The target was a DUF5062 domain-containing protein.

Target sequence: MSKSSKLHNEDKLVKKALEIAGKMAKMQGFDLPQSPQPVKVKAIYLFLVDAKQITPLPESKLDGANIKHRLALWIHNALPDNDPLK

Starting nanobody, numbered sequentially along the chain: DVQLVESGGGLVQPGGSLRLSCAYSGSIGSRYILDWYRQAPGKERELVAGIISVGPNYADSTNYADSVKGRFTISRDSAKNTVYLQMNSLKPEDTAVYYCNAYILRRGSEGNYWGQGTQVTVSS

Here is the predicted structure of the unmutated complex.
């Protein structure tokens, strides 16, 4: 299993991604799990793929760290350039 | 509307093998997560292995905790509505209650389901 380079503030970006994607999912009528966190992270990932916001990870990279990194990249690109998390 | 029933747990000596089964009832569609978790006494529940399906046009993907890679294999038999965890080279550290978990991405109030668990004990 290979690791991707972490973003600046990646842990906070993951939290923001979970918050924002969770709100998006709820607005679209999906009930996403709140715990345990590995289930929540994977469910958010599944939702974002289904909503065509991200592309699926290849099987060789499908693990918790790479999923979190993909979520962090997603929200990083969506936030304004002057956001404190960038 | 999805029910999960685990079976196959038991007592086994170190180095032995067990195959856990999780039978699910109801429709799970093509967008889901099927996981095995375990919880040892005094510890938090941890992910062991999982299958994720992101849609009908993609192959299923599997993932494993580092502590079980090479020893455990998750698989699914869709004709039998069953997920398996083949556990080889068992160690005392694998002693835990094993839980099946399903998350189904669909509109509505419920999508996350847990079984009742099955005990695995690895002891000489």
């Amino acid at each position: 299993m290979s690791k991707s380079s972490k973003l600046h503030n990646e842990d906070k970006l993951v939290k923001k991604a979970l918050e924002i994607a969770g709100k998006m999912a709820k607005m679209q009528g999906f009930d996403l799990p709140q715990s345990p966190q590995p289930v929540k992270v994977k469910a958010i990932y599944l939702f974002l793929v289904d909503a065509k916001q991200i592309t699926p990870l290849p099987e060789s990279k499908l693990d918790g760290a790479n999923i979190k990194h993909r979520l962090a990249l997603w929200i990083h690109n969506a936030l304004p350039d002057n956001d404190p998390l960038k | 509307d999805v029910q999960l029933v685990e079976s196959g747990g038991g007592l086994v000596q170190p180095g032995g093998s067990l195959r856990l089964s999780c039978a699910y009832s109801g429709s799970i569609g093509s967008r889901y997560i099927l996981d095995w978790y375990r919880q040892a006494p005094g510890k938090e529940r941890e992910l062991v292995a999982g299958i994720i399906s992101v849609g009908p046009n993609y192959a299923d993907s599997t993932n494993y905790a580092d502590s079980v890679k090479g020893r455990f294999t998750i698989s699914r038999d869709s004709a039998k509505n069953t997920v398996y965890l083949q556990m080889n080279s068992l160690k005392p550290e694998d002693t835990a209650v094993y839980y099946c978990n399903a998350y189904i991405l669909r509109r509505g109030s419920e999508g996350n389901y847990w079984g009742q668990g099955t005990q695995v004990t690895v002891s000489s």

Every structure and binding outcome here came from computation, and none was measured.

## Variant 1: Y103A

The binder's Y103, in CDR3, hydrogen-bonded to the backbone of target D31 and rested against L32, P33, A43 and L46. Y103A was predicted to strongly disfavor complex formation relative to the starting design. No reliable bound structure emerged. Removing the ring probably emptied a central hydrophobic site.

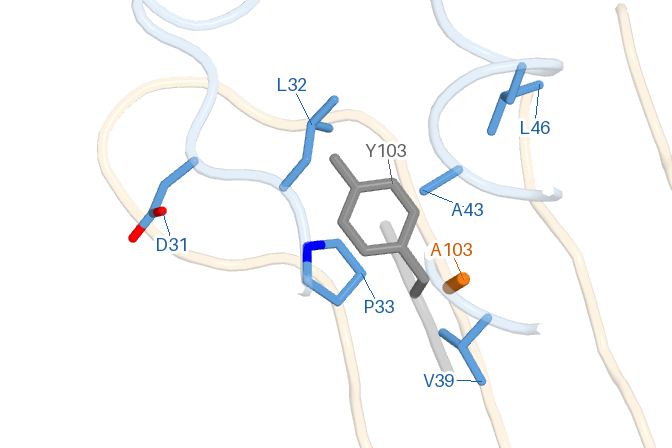
Y103A near target D31, L32, P33, A43 and L46, with the old side chain gray, the new one orange and target residues blue. Each close-up shows one of several predicted models, with close polar atoms joined by dashes; some don't hold up in repeat predictions, and the text doesn't count them.

## Variant 2: Y103M+R107S

This variant replaced the same tyrosine along with CDR3's R107, which hydrogen-bonded to the target's Q28 backbone and lay against G29 and F30. The computed verdict was a large loss. Again the complex could not be modelled with confidence. Flexible methionine may have been a poor substitute for a flat ring, but the two mutations could not be separated.

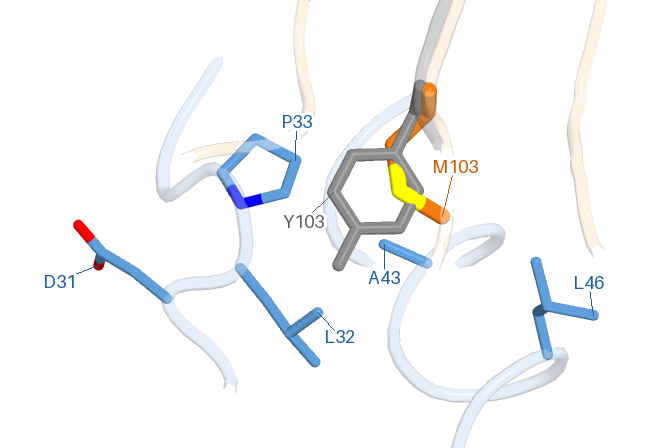
Y103M beside target D31, L32, P33, A43 and L46.

## Variant 3: I52M+S109G

I52 in CDR2 contacted target L62, while S109 in CDR3 only grazed target D31. Following I52M+S109G, the binder was expected to bind more tightly, and this became the running best.

M52 lay against target K42 and Y45 instead of L62, and G109 still grazed D31. Binder G111 gained a backbone hydrogen bond to D31, while binder Y37 lost contact with target P36. Methionine's reach may have suited the helix surface, or glycine may have let CDR3 settle; neither was tested alone.

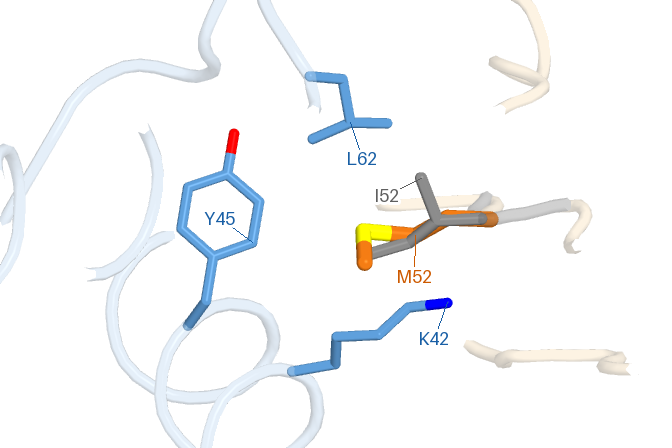
I52M with target K42, Y45 and L62.

## Variant 4: E110R

E110, in CDR3, had only marginal contact with target D31. Here is what E110R did in the prediction: it raised affinity, and the variant became the running best. R110 was just as peripheral, so no new contact explained the gain. Swapping a negative charge for a positive one near an aspartate plausibly improved the electrostatics.

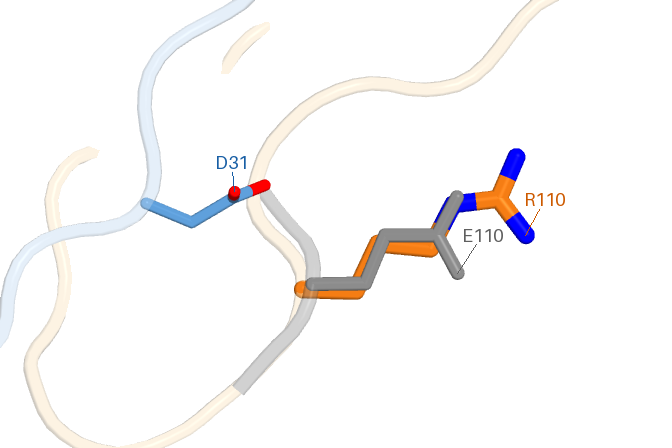
E110R near target D31.

## Variant 5: G50Q+R106A

G50 in CDR2 brushed target K42, and R106 in CDR3 brushed target G29, F30 and D31. The predicted binding call for G50Q+R106A was a large loss. No dependable structure was obtained. Glutamine may have crowded a place with room only for glycine, or alanine may have removed a useful charge near D31.

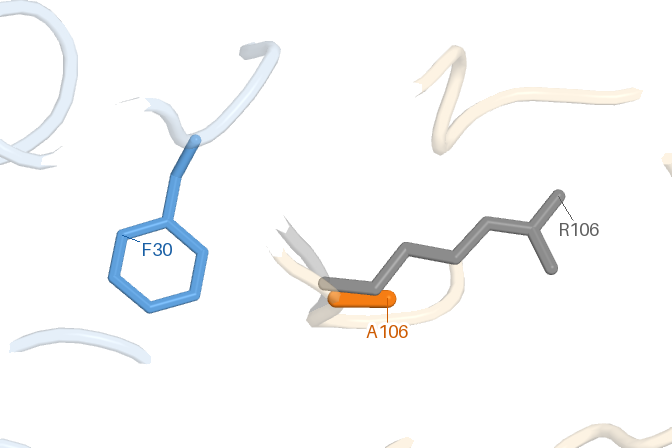
R106A near target F30.

## Variant 6: Y58K+R106K

CDR2's Y58 rested on target P56, and R106 skirted the target's G29 to D31 loop. In the model, Y58K+R106K left complex formation about unaffected, and it was not kept. K58 found no stable partner, while K106 stayed close to the same loop. The P56 contact thus seemed dispensable, and lysine may have sufficed at 106 because it preserved the charge.

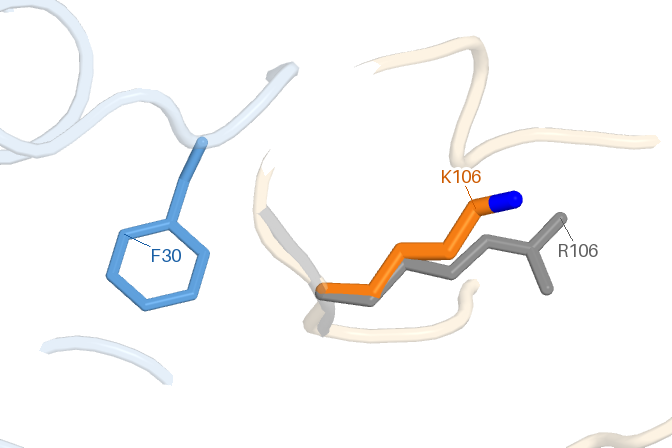
R106K near target F30.

## Variant 7: L105R

L105 in CDR3 nestled among target F30, L46, F47 and D50. The computed verdict on L105R was a large loss. The variant yielded no trustworthy bound structure. Despite the nearby aspartate, this site was mostly hydrophobic, and burying a long, charged side chain there was probably costly.

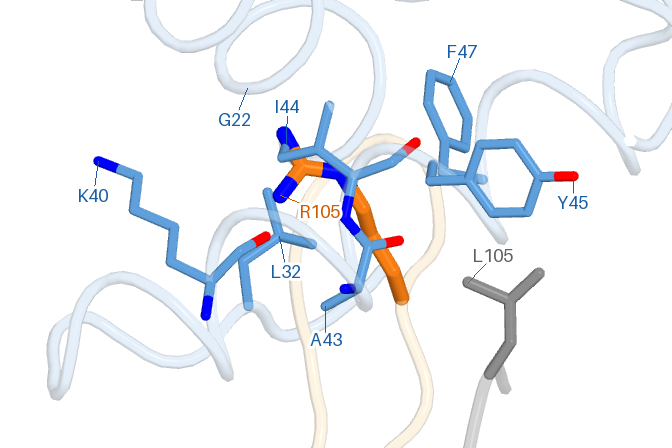
L105R laid onto the earlier design's pose, with target residues including L32, A43, I44 and F47.

## Variant 8: R107S

In the running best, R107 hydrogen-bonded to the target's Q28 backbone and leaned on F30. With R107S alone, the binder was expected to bind less tightly. Serine kept both interactions, so the contacts did not explain the decline. Arginine's charge or larger surface may have mattered.

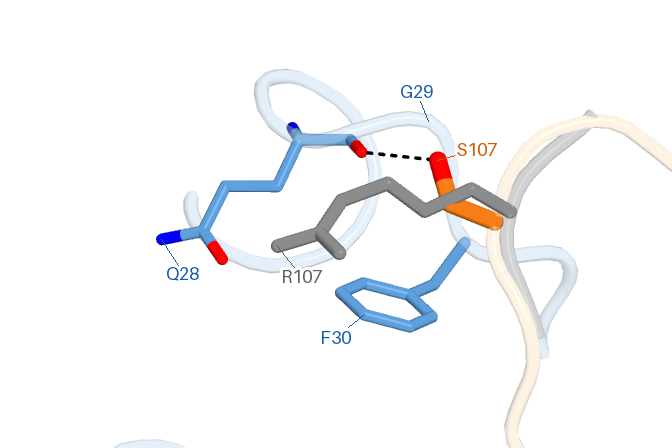
R107S with target Q28, G29 and F30.

## Variant 9: Y103N+L105N

Together, binder Y103 and L105 covered a target patch including F30, L32, P33, A43, L46 and F47. Y103N+L105N sharply lowered predicted affinity. No convincing complex was found. Two small polar amides probably could not replace that hydrophobic packing, though the share of each was unknown.

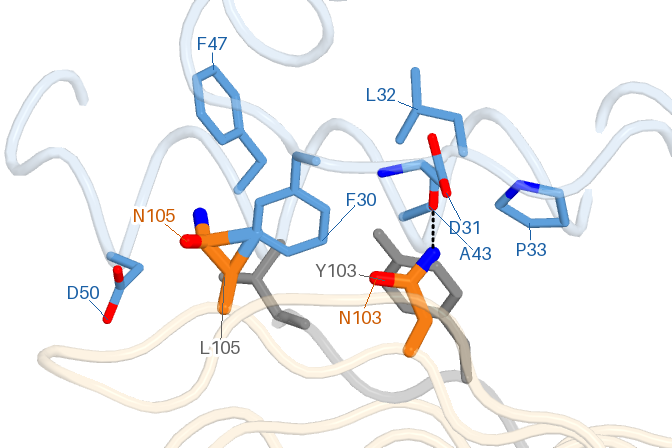
Y103N+L105N among target F30, D31, L32, P33, A43, F47 and D50.

## Variant 10: Y103F

This mutation removed only the hydroxyl of Y103, the residue that bonded to the target's D31 backbone. The predicted call for Y103F was essentially no change, and tyrosine stayed. F103 still contacted target L32, P33, A43 and L46, but the hydrogen bonds to D31 from both position 103 and binder G111 disappeared. The ring therefore appeared to matter more than either bond.

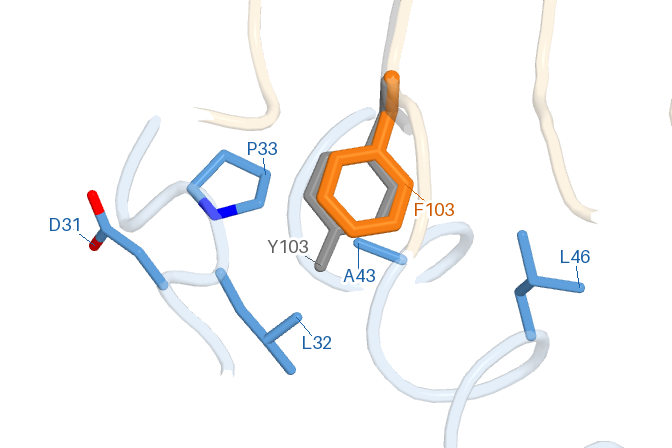
Y103F with target D31, L32, P33, A43 and L46.

## Variant 11: R107S+N112D

R107 engaged target Q28 and F30, and N112, later in CDR3, sat against target P33. R107S+N112D was predicted to disfavor complex formation. Both new residues kept those contacts, although binder Y103 lost touch with target L32. Since R107S alone had also fallen behind, the aspartate could not be clearly blamed.

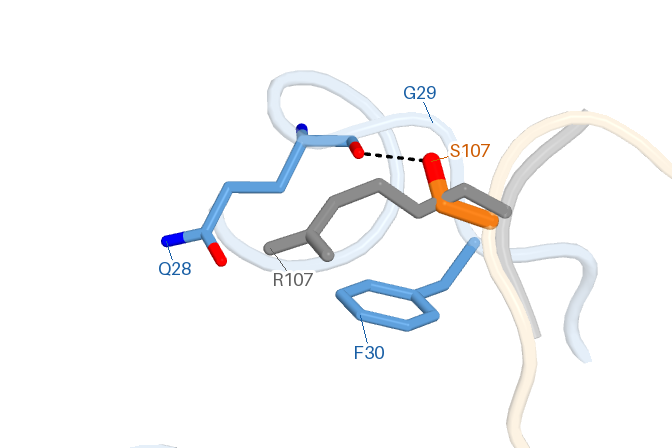
R107S beside target Q28, G29 and F30.

## Variant 12: Y32F

The binder's Y32, in CDR1, made only glancing contact with target L46. The computed verdict on Y32F was neutral, and it was not carried forward. F32 was equally marginal, suggesting that the hydroxyl contributed little to the interface.

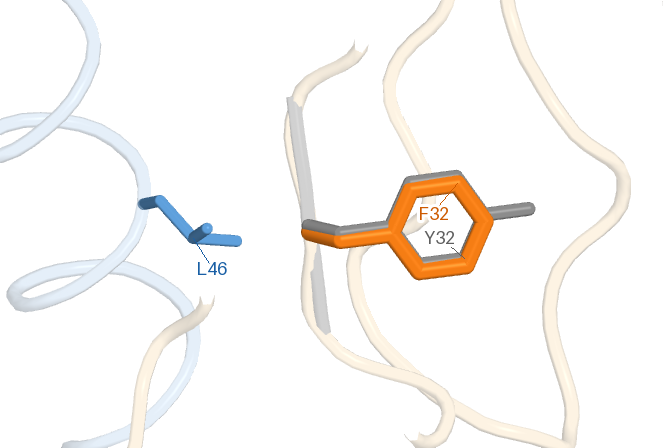
Y32F near target L46.

## Variant 13: R107I

Here a branched hydrophobic residue replaced the arginine that met target Q28 and F30. Following R107I, the binder was expected to bind less tightly. I107 lay against target G29 and F30 but lost the bond to Q28. Serine had kept that bond and still fared worse, so the more consistent inference was that arginine's charge or length helped.

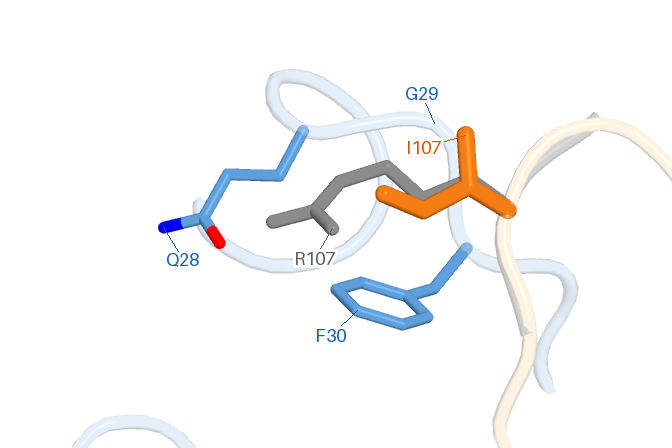
R107I with target Q28, G29 and F30.

## Variant 14: Y58T+Y103L

Y58 contacted target P56, while Y103 bonded to target D31 and covered L32, P33, A43 and L46. Y58T+Y103L lowered modelled affinity. T58 made no lasting contact, L103 reached only P33 and A43, and binder G111 lost its bond to D31. Leucine probably filled the site incompletely.

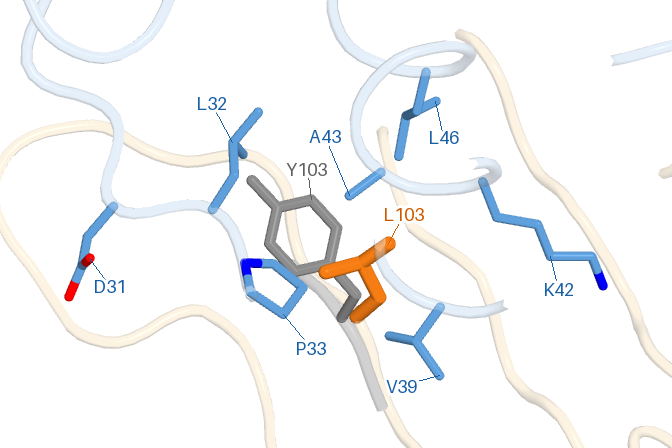
Y103L with target residues including D31, L32, P33, A43 and L46.

## Variant 15: Y103L

The same ring, spanning target L32, P33, A43 and L46, was now replaced on its own. The predicted call for Y103L was a large loss. Leucine again touched only P33 and A43, and both bonds to D31 vanished. Phenylalanine had lost those bonds without penalty, which pointed to the missing aromatic surface. The contacts did not explain why the decline had been milder with Y58T present.

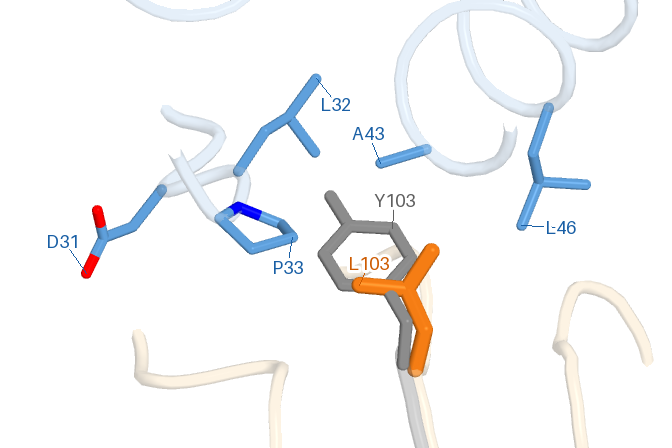
Y103L beside target D31, L32, P33, A43 and L46.

## Variant 16: S53R

S53, in CDR2, scarcely reached target L46. S53R was predicted to favor complex formation and became the running best. R53 hardly touched L46 either, leaving the gain unexplained by contacts. Longer-range electrostatics or an effect on the loop's shape were possibilities.

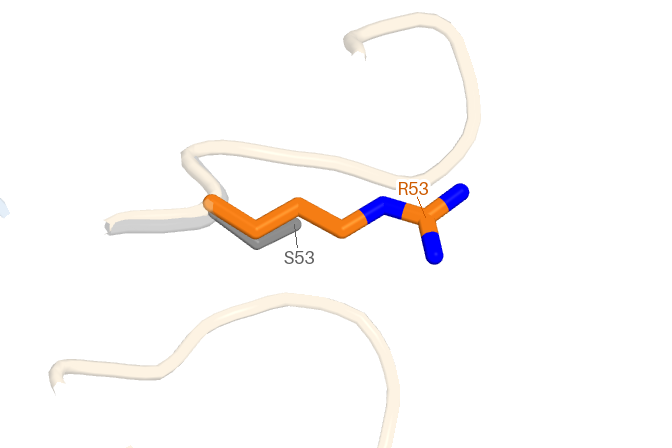
S53R, with no target residue close enough to be drawn.

## Variant 17: R107S+N112W

R107 still met target Q28 and F30, and N112 rested on target P33. The computed verdict on R107S+N112W was a large loss. S107 retained its contacts, and W112 spread over target D31, L32 and P33. The drop exceeded that of R107S in the earlier background, hinting that tryptophan fitted poorly despite touching more, although N112W was never tested alone.

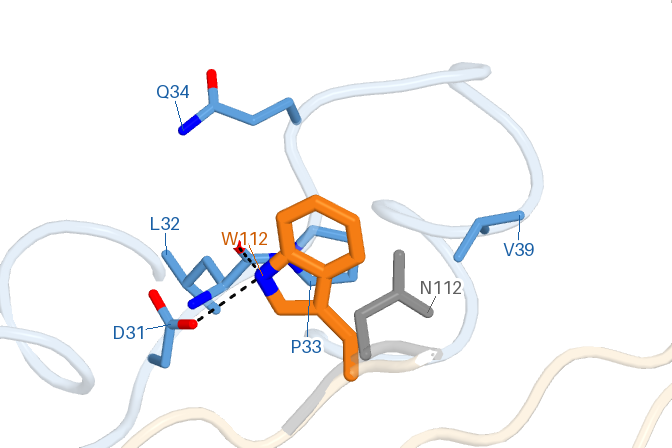
N112W with target D31, L32, P33, Q34 and V39.

## What the target wanted

The best design was variant 16, carrying I52M+S53R+S109G+E110R. It was predicted to bind far better than the start, with a confidently modelled interface.

Final sequence: DVQLVESGGGLVQPGGSLRLSCAYSGSIGSRYILDWYRQAPGKERELVAGIMRVGPNYADSTNYADSVKGRFTISRDSAKNTVYLQMNSLKPEDTAVYYCNAYILRRGGRGNYWGQGTQVTVSS

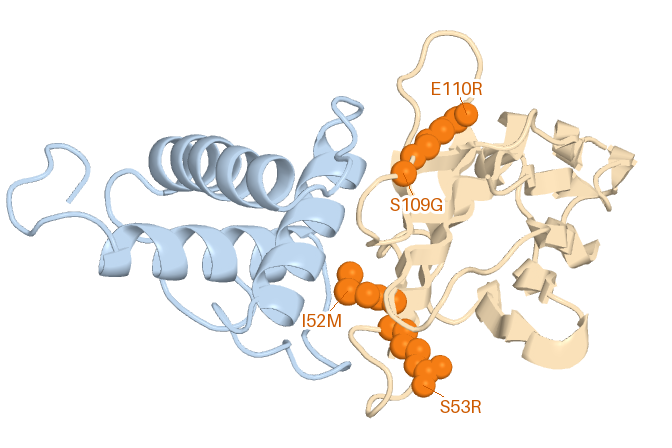
The final complex, with the target pale blue, the binder pale orange and side chains differing from the start as orange spheres.

The predictions favored a hydrophobic core supplied by CDR3: an aromatic ring, tyrosine or phenylalanine, at binder position 103 over target P33, A43 and L46, and leucine at 105 against target F30, L46, F47 and D50. At the edges they favored arginine at 107, 110 and 53, though contacts did not establish why. M52, against target K42 and Y45, helped as a pair with G109.

Around this core, the final model retained salt bridges from binder R31 to target D50 and binder D35 to target K42, and hydrogen bonds from binder T62 to target E59 and binder G108 to target G29. None of these was tested by mutation. Positions 32, 58 and 106 tolerated phenylalanine, lysine and lysine respectively, the last two together.

The predictions argued against non-aromatic residues at 103, arginine at 105, and serine or isoleucine at 107. G50Q+R106A and the substitutions at 112 also fared poorly, but only as combinations, so their individual costs remained uncertain.